Designing a nanobody against a CAP domain-containing protein

The target is a CAP domain-containing protein from Micrococcales.

Target sequence: MLEPTDPARYAALVVSETNELRAGTDSPELTTDVCATEAATARAEQLVGRSELDHAPLDDVIASCAPPGGTAAENLSRAAASPAQVVEAWDGSPGHRANLLDPALTRVGVGCVVDTTTGPEQMLCSQVFLG

Starting nanobody binder, numbered sequentially along the chain: QVQLQESGGGLVQAGGSLRLSCAASGRTDSTRVMGWFRKAPGKEREFVAAIFWSTGVTYYADSVKGRFAFSRDNAKNTVYLQMNSLKPEDTAVYYCVASNSDKYSIGKPDYYDYWGQGTQVTVSS

Predicted structure:
Amino acid sequence: MLEPTDPARYAALVVSETNELRAGTDSPELTTDVCATEAATARAEQLVGRSELDHAPLDDVIASCAPPGGTAAENLSRAAASPAQVVEAWDGSPGHRANLLDPALTRVGVGCVVDTTTGPEQMLCSQVFLG
Amino acid sequence: QVQLQESGGGLVQAGGSLRLSCAASGRTDSTRVMGWFRKAPGKEREFVAAIFWSTGVTYYADSVKGRFAFSRDNAKNTVYLQMNSLKPEDTAVYYCVASNSDKYSIGKPDYYDYWGQGTQVTVSS
Repeated sequence: MLEPTDPARYAALVVSETNELRAGTDSPELTTDVCATEAATARAEQLVGRSELDHAPLDDVIASCAPPGGTAAENLSRAAASPAQVVEAWDGSPGHRANLLDPALTRVGVGCVVDTTTGPEQMLCSQVFLG
Repeated sequence: QVQLQESGGGLVQAGGSLRLSCAASGRTDSTRVMGWFRKAPGKEREFVAAIFWSTGVTYYADSVKGRFAFSRDNAKNTVYLQMNSLKPEDTAVYYCVASNSDKYSIGKPDYYDYWGQGTQVTVSS
């Protein structure tokens, strides 16, 4: 099965896979948020070509997106993998898993870009949560 | 380093009011969030309220929304929690908290680097 190469379609599948994981818990389903999606896309674009995926401060996300509970989080990935494999990898990492399953988070945006600058083609994604 | 000192707790009848104060010393411009948590016997520490220092925007737990009001006095490095329409279930030790973290998990105790000693609030029926 070929991996989706369209970043927008890939991002949508990451959201779907995240909500499948949450459906097995008491956490509410995440709704897609335009502000979070724009922030995530900008983050992914900023990280293209970088040797390390460093989280940015979430101050701007809080200010711009004004989450109703004052809470935000970010997961990052760069991989030649399917959306399901990305979410599985995050689920296996305690810090990322905490974000995936946090019941205080209620909205999500995922932005992805293709990164060809570090060798084989990879999908670089930022997943921004609001709550 | 930030040090936090609560005051204003006490005994009050249901329906009454109290104002808690928290004075910060050693505070630097890097503080992002100040807030209040409470712990009742047999319960986990519970988020009560927070204020974002840069914007002044406040957040409240659903259980206190509409009854409690958070405010600040930048000149005195002090925040206040006005507690109105108090109920017996508000009985707890109230802790002033602060965080420098840019990861904004305001409902979680582990987000806060600094904790006061606590002040007891007791609401009798």

All structures and outcomes here are model-based predictions, untested by experiment.

Which way does predicted binding move when the binder takes three mutations: threonine 55 to valine and, in CDR3, aspartate 102 to lysine and lysine 108 to arginine?

Result: Upward, and this mutant becomes the working design. Val55 in CDR2 gains contact with the target's Asp59 and Ala63. Lys102 removes a negative charge near that same Asp59, plausibly easing repulsion, though it loses a backbone hydrogen bond to target Leu58. Arg108 only grazes target Asp102, where lysine made a salt bridge. No single mutation can be credited.

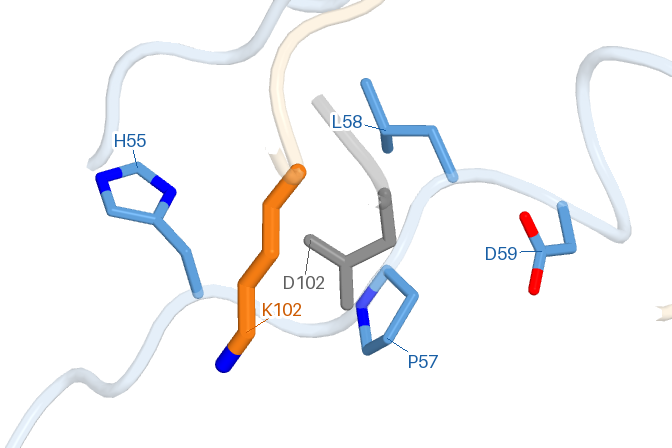
Aspartate 102 (gray) to lysine (orange), with target His55, Pro57, Leu58 and Asp59 in blue. Only one of the repeated predictions is pictured each time, with dashes for its possible hydrogen bonds; some don't hold up in repeat predictions, and the text doesn't count them.

Does changing the binder's tyrosine 104 to isoleucine and isoleucine 106 to serine help or harm predicted binding?

Result: It harms it greatly. Tyr104 lies against the target's Leu58, Asp59 and Ile62, hydrogen-bonds to Asp59 and pairs its backbone with strand residue Ala72, while Ile106 rests on target Gly70. The mutant cannot be placed reliably, perhaps because both side chains shrink.

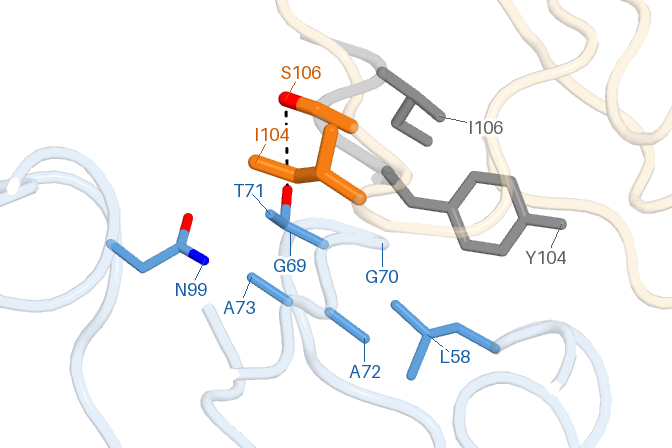
Tyrosine 104 to isoleucine and isoleucine 106 to serine, with target Leu58, Gly70 and Ala72.

Is it true that taking the binder's phenylalanine 52 to tyrosine and tyrosine 104 to serine leaves binding unaffected?

Result: No, predicted binding drops. Ser104 keeps the backbone pairing with target Ala72 but gives up Leu58, Asp59 and Ile62. Tyr52 in CDR2 trades packing on target Gly70 for a hydrogen bond to its backbone. Either mutation could be responsible.

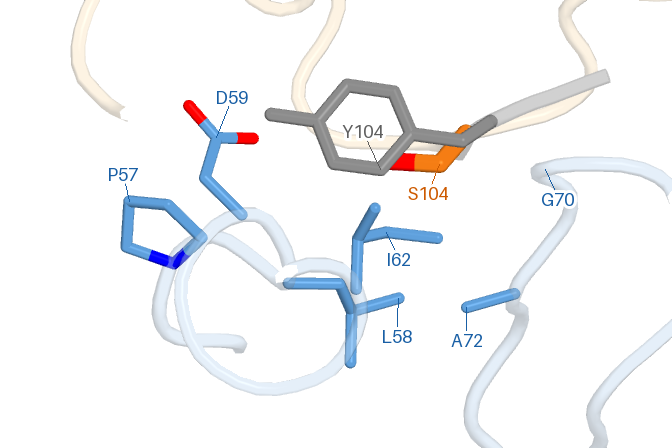
Tyrosine 104 to serine, with target Leu58, Asp59, Ile62 and Ala72.

Would a binder with lysine 102 to phenylalanine, lysine 103 to leucine and isoleucine 106 to proline bind differently from the working design?

Result: Yes, far more weakly by prediction, with no dependable binding geometry. Lys103 touches target Ala73, hydrogen-bonds to Asn99 and forms a salt bridge with Asp102, and leucine can make neither polar link. Phe102 removes another charge, and Pro106 may distort the loop over target Gly70.

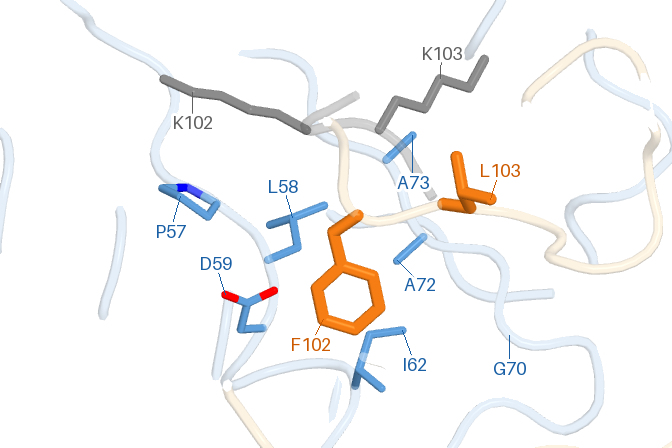
Lysine 103 to leucine and lysine 102 to phenylalanine, overlaid on the earlier pose near target Leu58, Asp59 and Ala73.

After mutating arginine 32 to histidine and tyrosine 104 to tryptophan, is the binder expected to attach better?

Result: No, much less well, and its position becomes uncertain. Arg32 in CDR1 leans on target Pro57, which the shorter histidine may not reach. Tryptophan is bulkier than Tyr104 and lacks its hydroxyl, so it may fit poorly beside target Asp59 and Ile62.

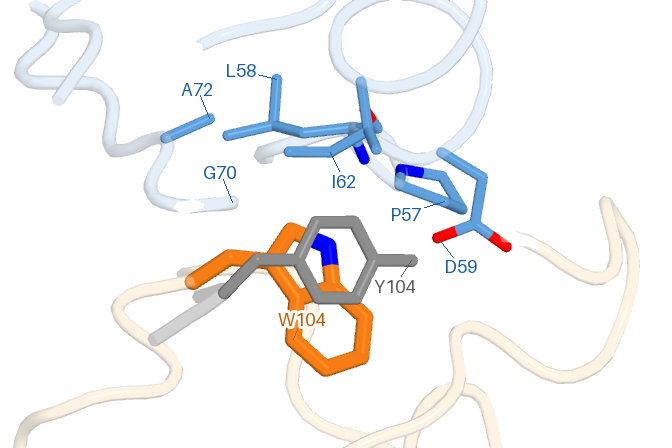
Tyrosine 104 to tryptophan, with target Leu58, Asp59 and Ile62.

In which direction does predicted binding change when the binder's lysine 103 goes to glutamine?

Result: It improves, and Gln103 joins the working design. Glutamine gives up the salt bridge with target Asp102, keeps Ala73 and Asn99, and adds a hydrogen bond to the backbone of Glu74. Next door, binder Lys102 now pairs its backbone with target Leu58. A neutral amide, able to donate and accept hydrogen bonds, seems to suit this site better than a charge.

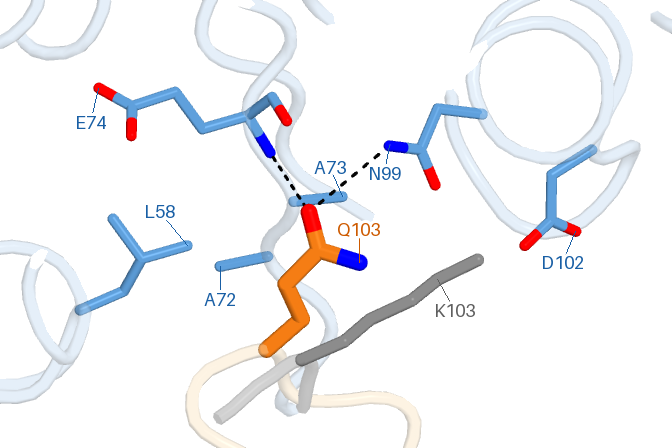
Lysine 103 to glutamine, with target Ala73, Glu74, Asn99 and Asp102.

Is the binder's serine 105 to glycine predicted to help or harm?

Result: It harms binding severely, leaving no credible arrangement of the complex. Ser105 only brushes target Gly70, Thr71 and Asp102, so lost contacts hardly explain this. Glycine may make CDR3 too flexible beside Tyr104.

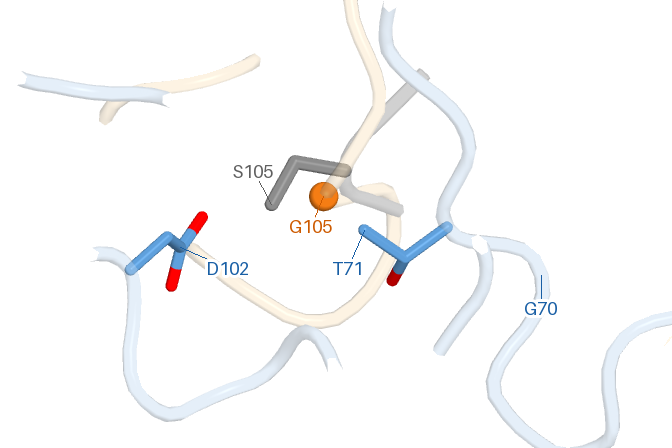
Serine 105 to glycine, overlaid on the earlier pose near target Gly70, Thr71 and Asp102.

Would changing the binder's serine 105 to tyrosine leave binding as it is?

Result: No, predicted binding rises, and the working design takes Tyr105. Where serine scarcely reached the target, tyrosine settles against Thr71, Ala73, Asp102 and Leu105 and hydrogen-bonds to Asn99. A large ring with a polar tip appears to fill unused space.

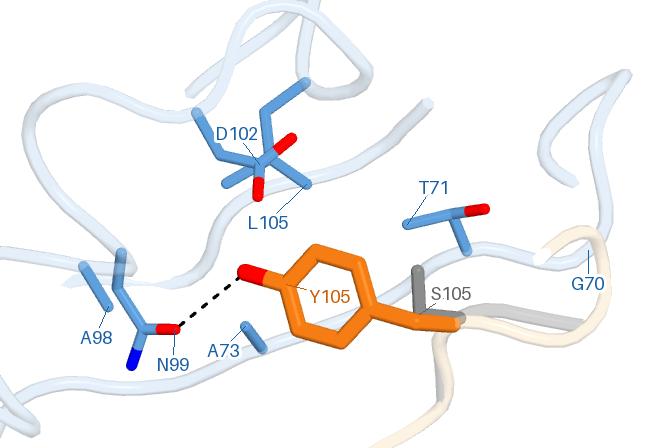
Serine 105 to tyrosine, with target Thr71, Ala73, Asn99, Asp102 and Leu105.

Do arginine 32 to lysine and tyrosine 104 to tryptophan make the binder hold the target any differently?

Result: Yes, it is predicted to hold far more weakly, with no trustworthy placement. Keeping a positive charge near target Pro57 does not rescue Trp104. That casts suspicion on the tryptophan, although both mutants carrying it also lose Arg32.

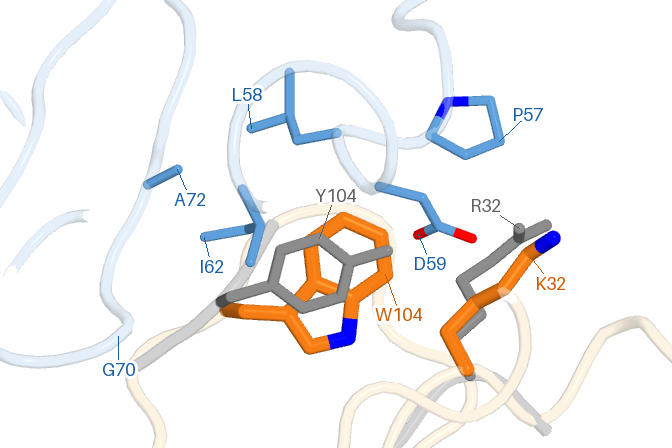
Tyrosine 104 to tryptophan and arginine 32 to lysine, with target Pro57, Asp59 and Ile62.

Does the binder attach better with phenylalanine 52 to arginine, serine 54 to leucine and tyrosine 104 to phenylalanine?

Result: No, predicted attachment is much poorer, and the mutant finds no convincing fit. Ser54 and Tyr104 both hydrogen-bond to target Asp59, and both lose their hydroxyls. Arg52 also puts a charge where a ring covered target Ile62 and Gly70. Any of these could contribute.

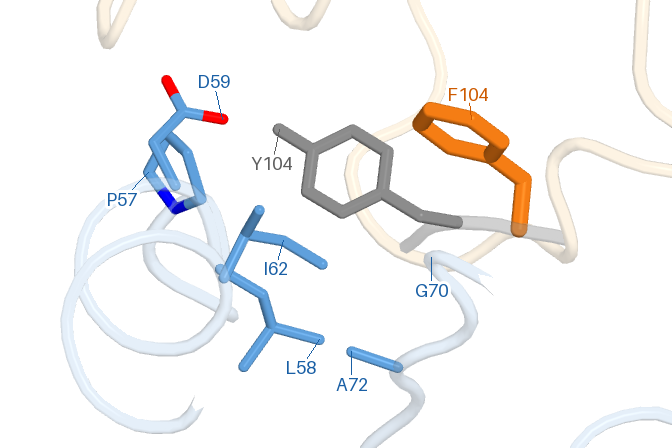
Tyrosine 104 to phenylalanine, overlaid on the earlier pose near target Leu58, Asp59 and Ile62.

Which way does the binder's tyrosine 105 to histidine shift predicted binding?

Result: Downward. Histidine keeps only target Thr71, losing Ala73, Asp102, Leu105 and the hydrogen bond to Asn99. Its smaller ring is probably too short to span the site.

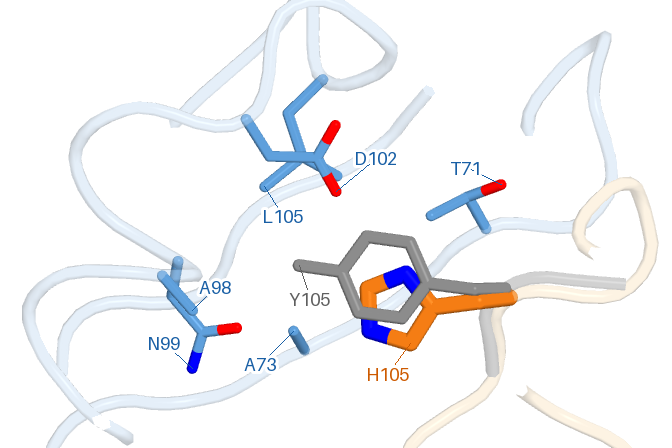
Tyrosine 105 to histidine, with target Thr71, Ala73, Asn99 and Leu105.

Do the binder mutations tyrosine 59 to phenylalanine and tyrosine 105 to isoleucine help or harm?

Result: They harm predicted binding greatly. Phe59 in CDR2 still covers the target loop from Pro68 to Gly70 and picks up Ile62, but loses Pro67 and the hydrogen bond to its backbone. Ile105, like histidine, retains only target Thr71. How the loss divides between them is unknown.

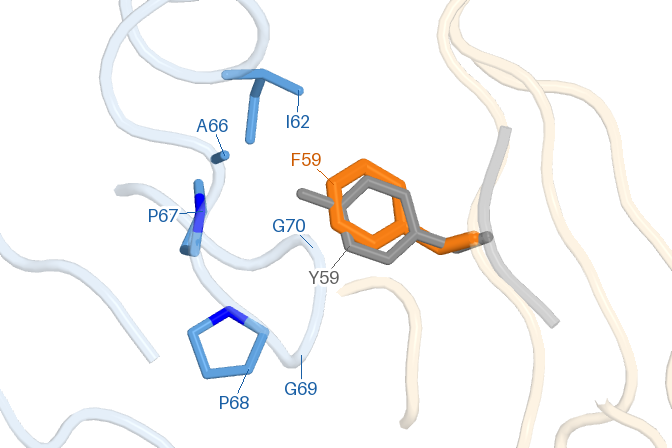
Tyrosine 59 to phenylalanine, with target Ile62 and Pro67 through Gly70.

Is binding unaffected by the binder's phenylalanine 52 to tyrosine alone?

Result: No, it is predicted to fall. Tyr52 stays on target Ile62 and again swaps packing on Gly70 for a hydrogen bond to its backbone, while binder Ile106 loses target Gly69. The extra hydroxyl may disturb a close fit, so the earlier drop with Tyr52 and Ser104 cannot be blamed on serine alone.

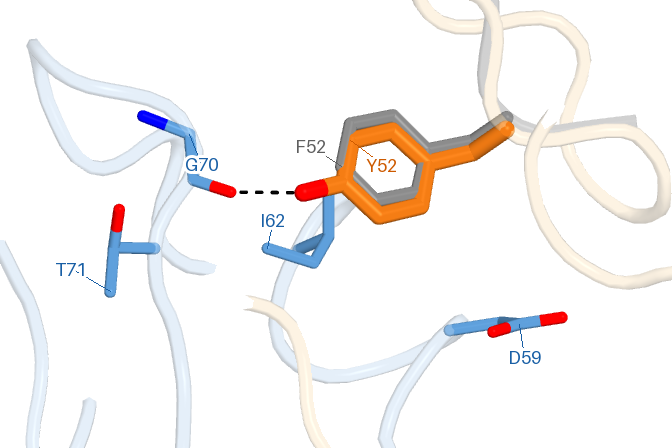
Phenylalanine 52 to tyrosine, with target Ile62 and Gly70.

Would threonine 58 to isoleucine and tyrosine 111 to phenylalanine change how the binder binds?

Result: Yes, it is predicted to bind more strongly, and both mutations enter the working design. Neither position, in CDR2 and CDR3 respectively, touches the target consistently before or after, so contacts do not explain the gain.

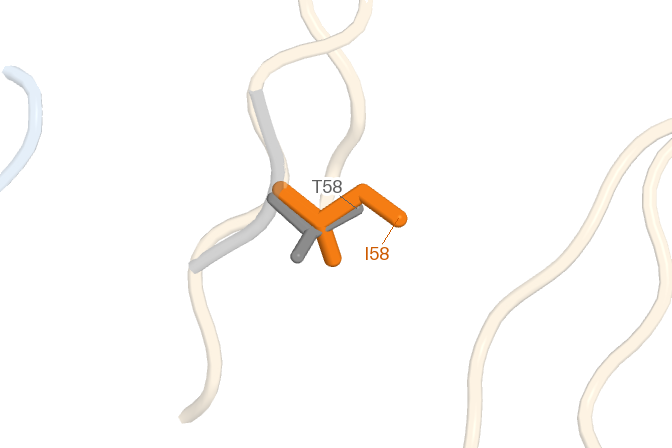
Threonine 58 to isoleucine, with no target residue near enough to draw.

Is the binder expected to attach better after serine 54 to arginine, tyrosine 59 to aspartate and tyrosine 105 to phenylalanine?

Result: No, far less well, and no reliable complex emerges. The mutations remove the hydroxyls from three residues that hydrogen-bond to the target, at Asp59, Pro67 and Asn99 respectively. The new aspartate also replaces a ring lying along the target's proline and glycine loop. Their separate effects are unresolved.

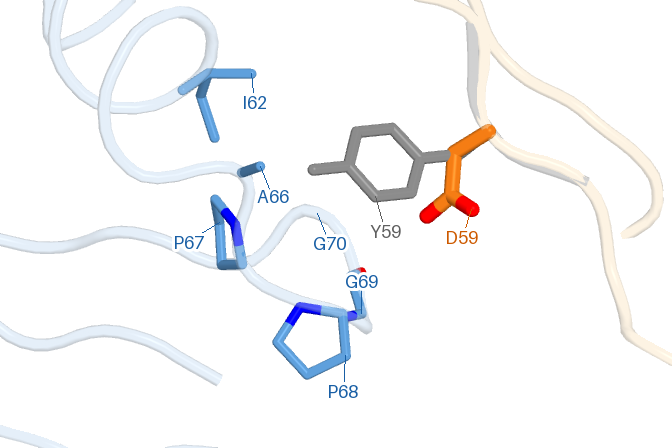
Tyrosine 59 to aspartate, overlaid on the earlier pose near target Pro67 through Gly70.

The best design overall carries Val55, Ile58, Lys102, Gln103, Tyr105, Arg108 and Phe111. It has a confidently modelled interface and is predicted to bind far better than the starting nanobody.

Final sequence: QVQLQESGGGLVQAGGSLRLSCAASGRTDSTRVMGWFRKAPGKEREFVAAIFWSVGVIYYADSVKGRFAFSRDNAKNTVYLQMNSLKPEDTAVYYCVASNSKQYYIGRPDFYDYWGQGTQVTVSS

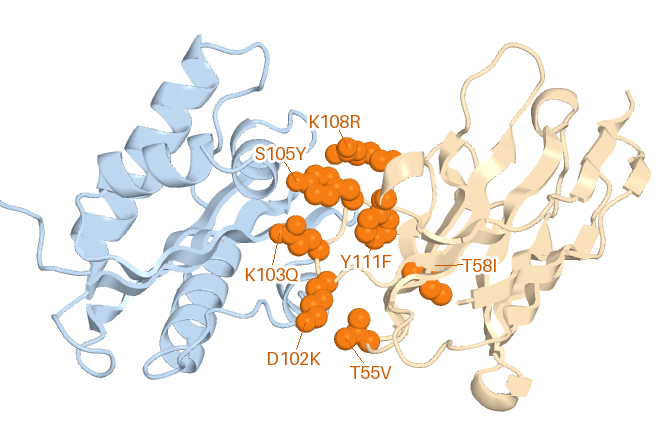
The final complex, with the target pale blue, the binder pale orange and the mutated side chains as orange spheres.

The predictions favor a binder whose CDR3 pairs its backbone with target Leu58 and Ala72 and presents three polar side chains in a row. Gln103 hydrogen-bonds to target Glu74 and Asn99, Tyr104 covers target Leu58 and Ile62 while bonding to Asp59, and Tyr105 reaches from target Thr71 to Asn99 and Leu105. Every mutant lacking Tyr104 fares worse, though each also carries other mutations. Around this core, binder Ile106 rests on target Gly69 and Gly70, and Arg108 forms a salt bridge with target Asp102.

In CDR2, the models favor nonpolar side chains against target Ile62 and Ala63, supplied by Phe52, Val55 and Val57, with Ser54 bonding to target Asp59 and Tyr59 lying along Pro67 to Gly70. They argue against a hydroxyl on the binder's ring at 52 and against glycine or histidine in place of Tyr105. More tentatively, they disfavor a negative charge near target Asp59 and the loss of hydroxyls that already bond to the target.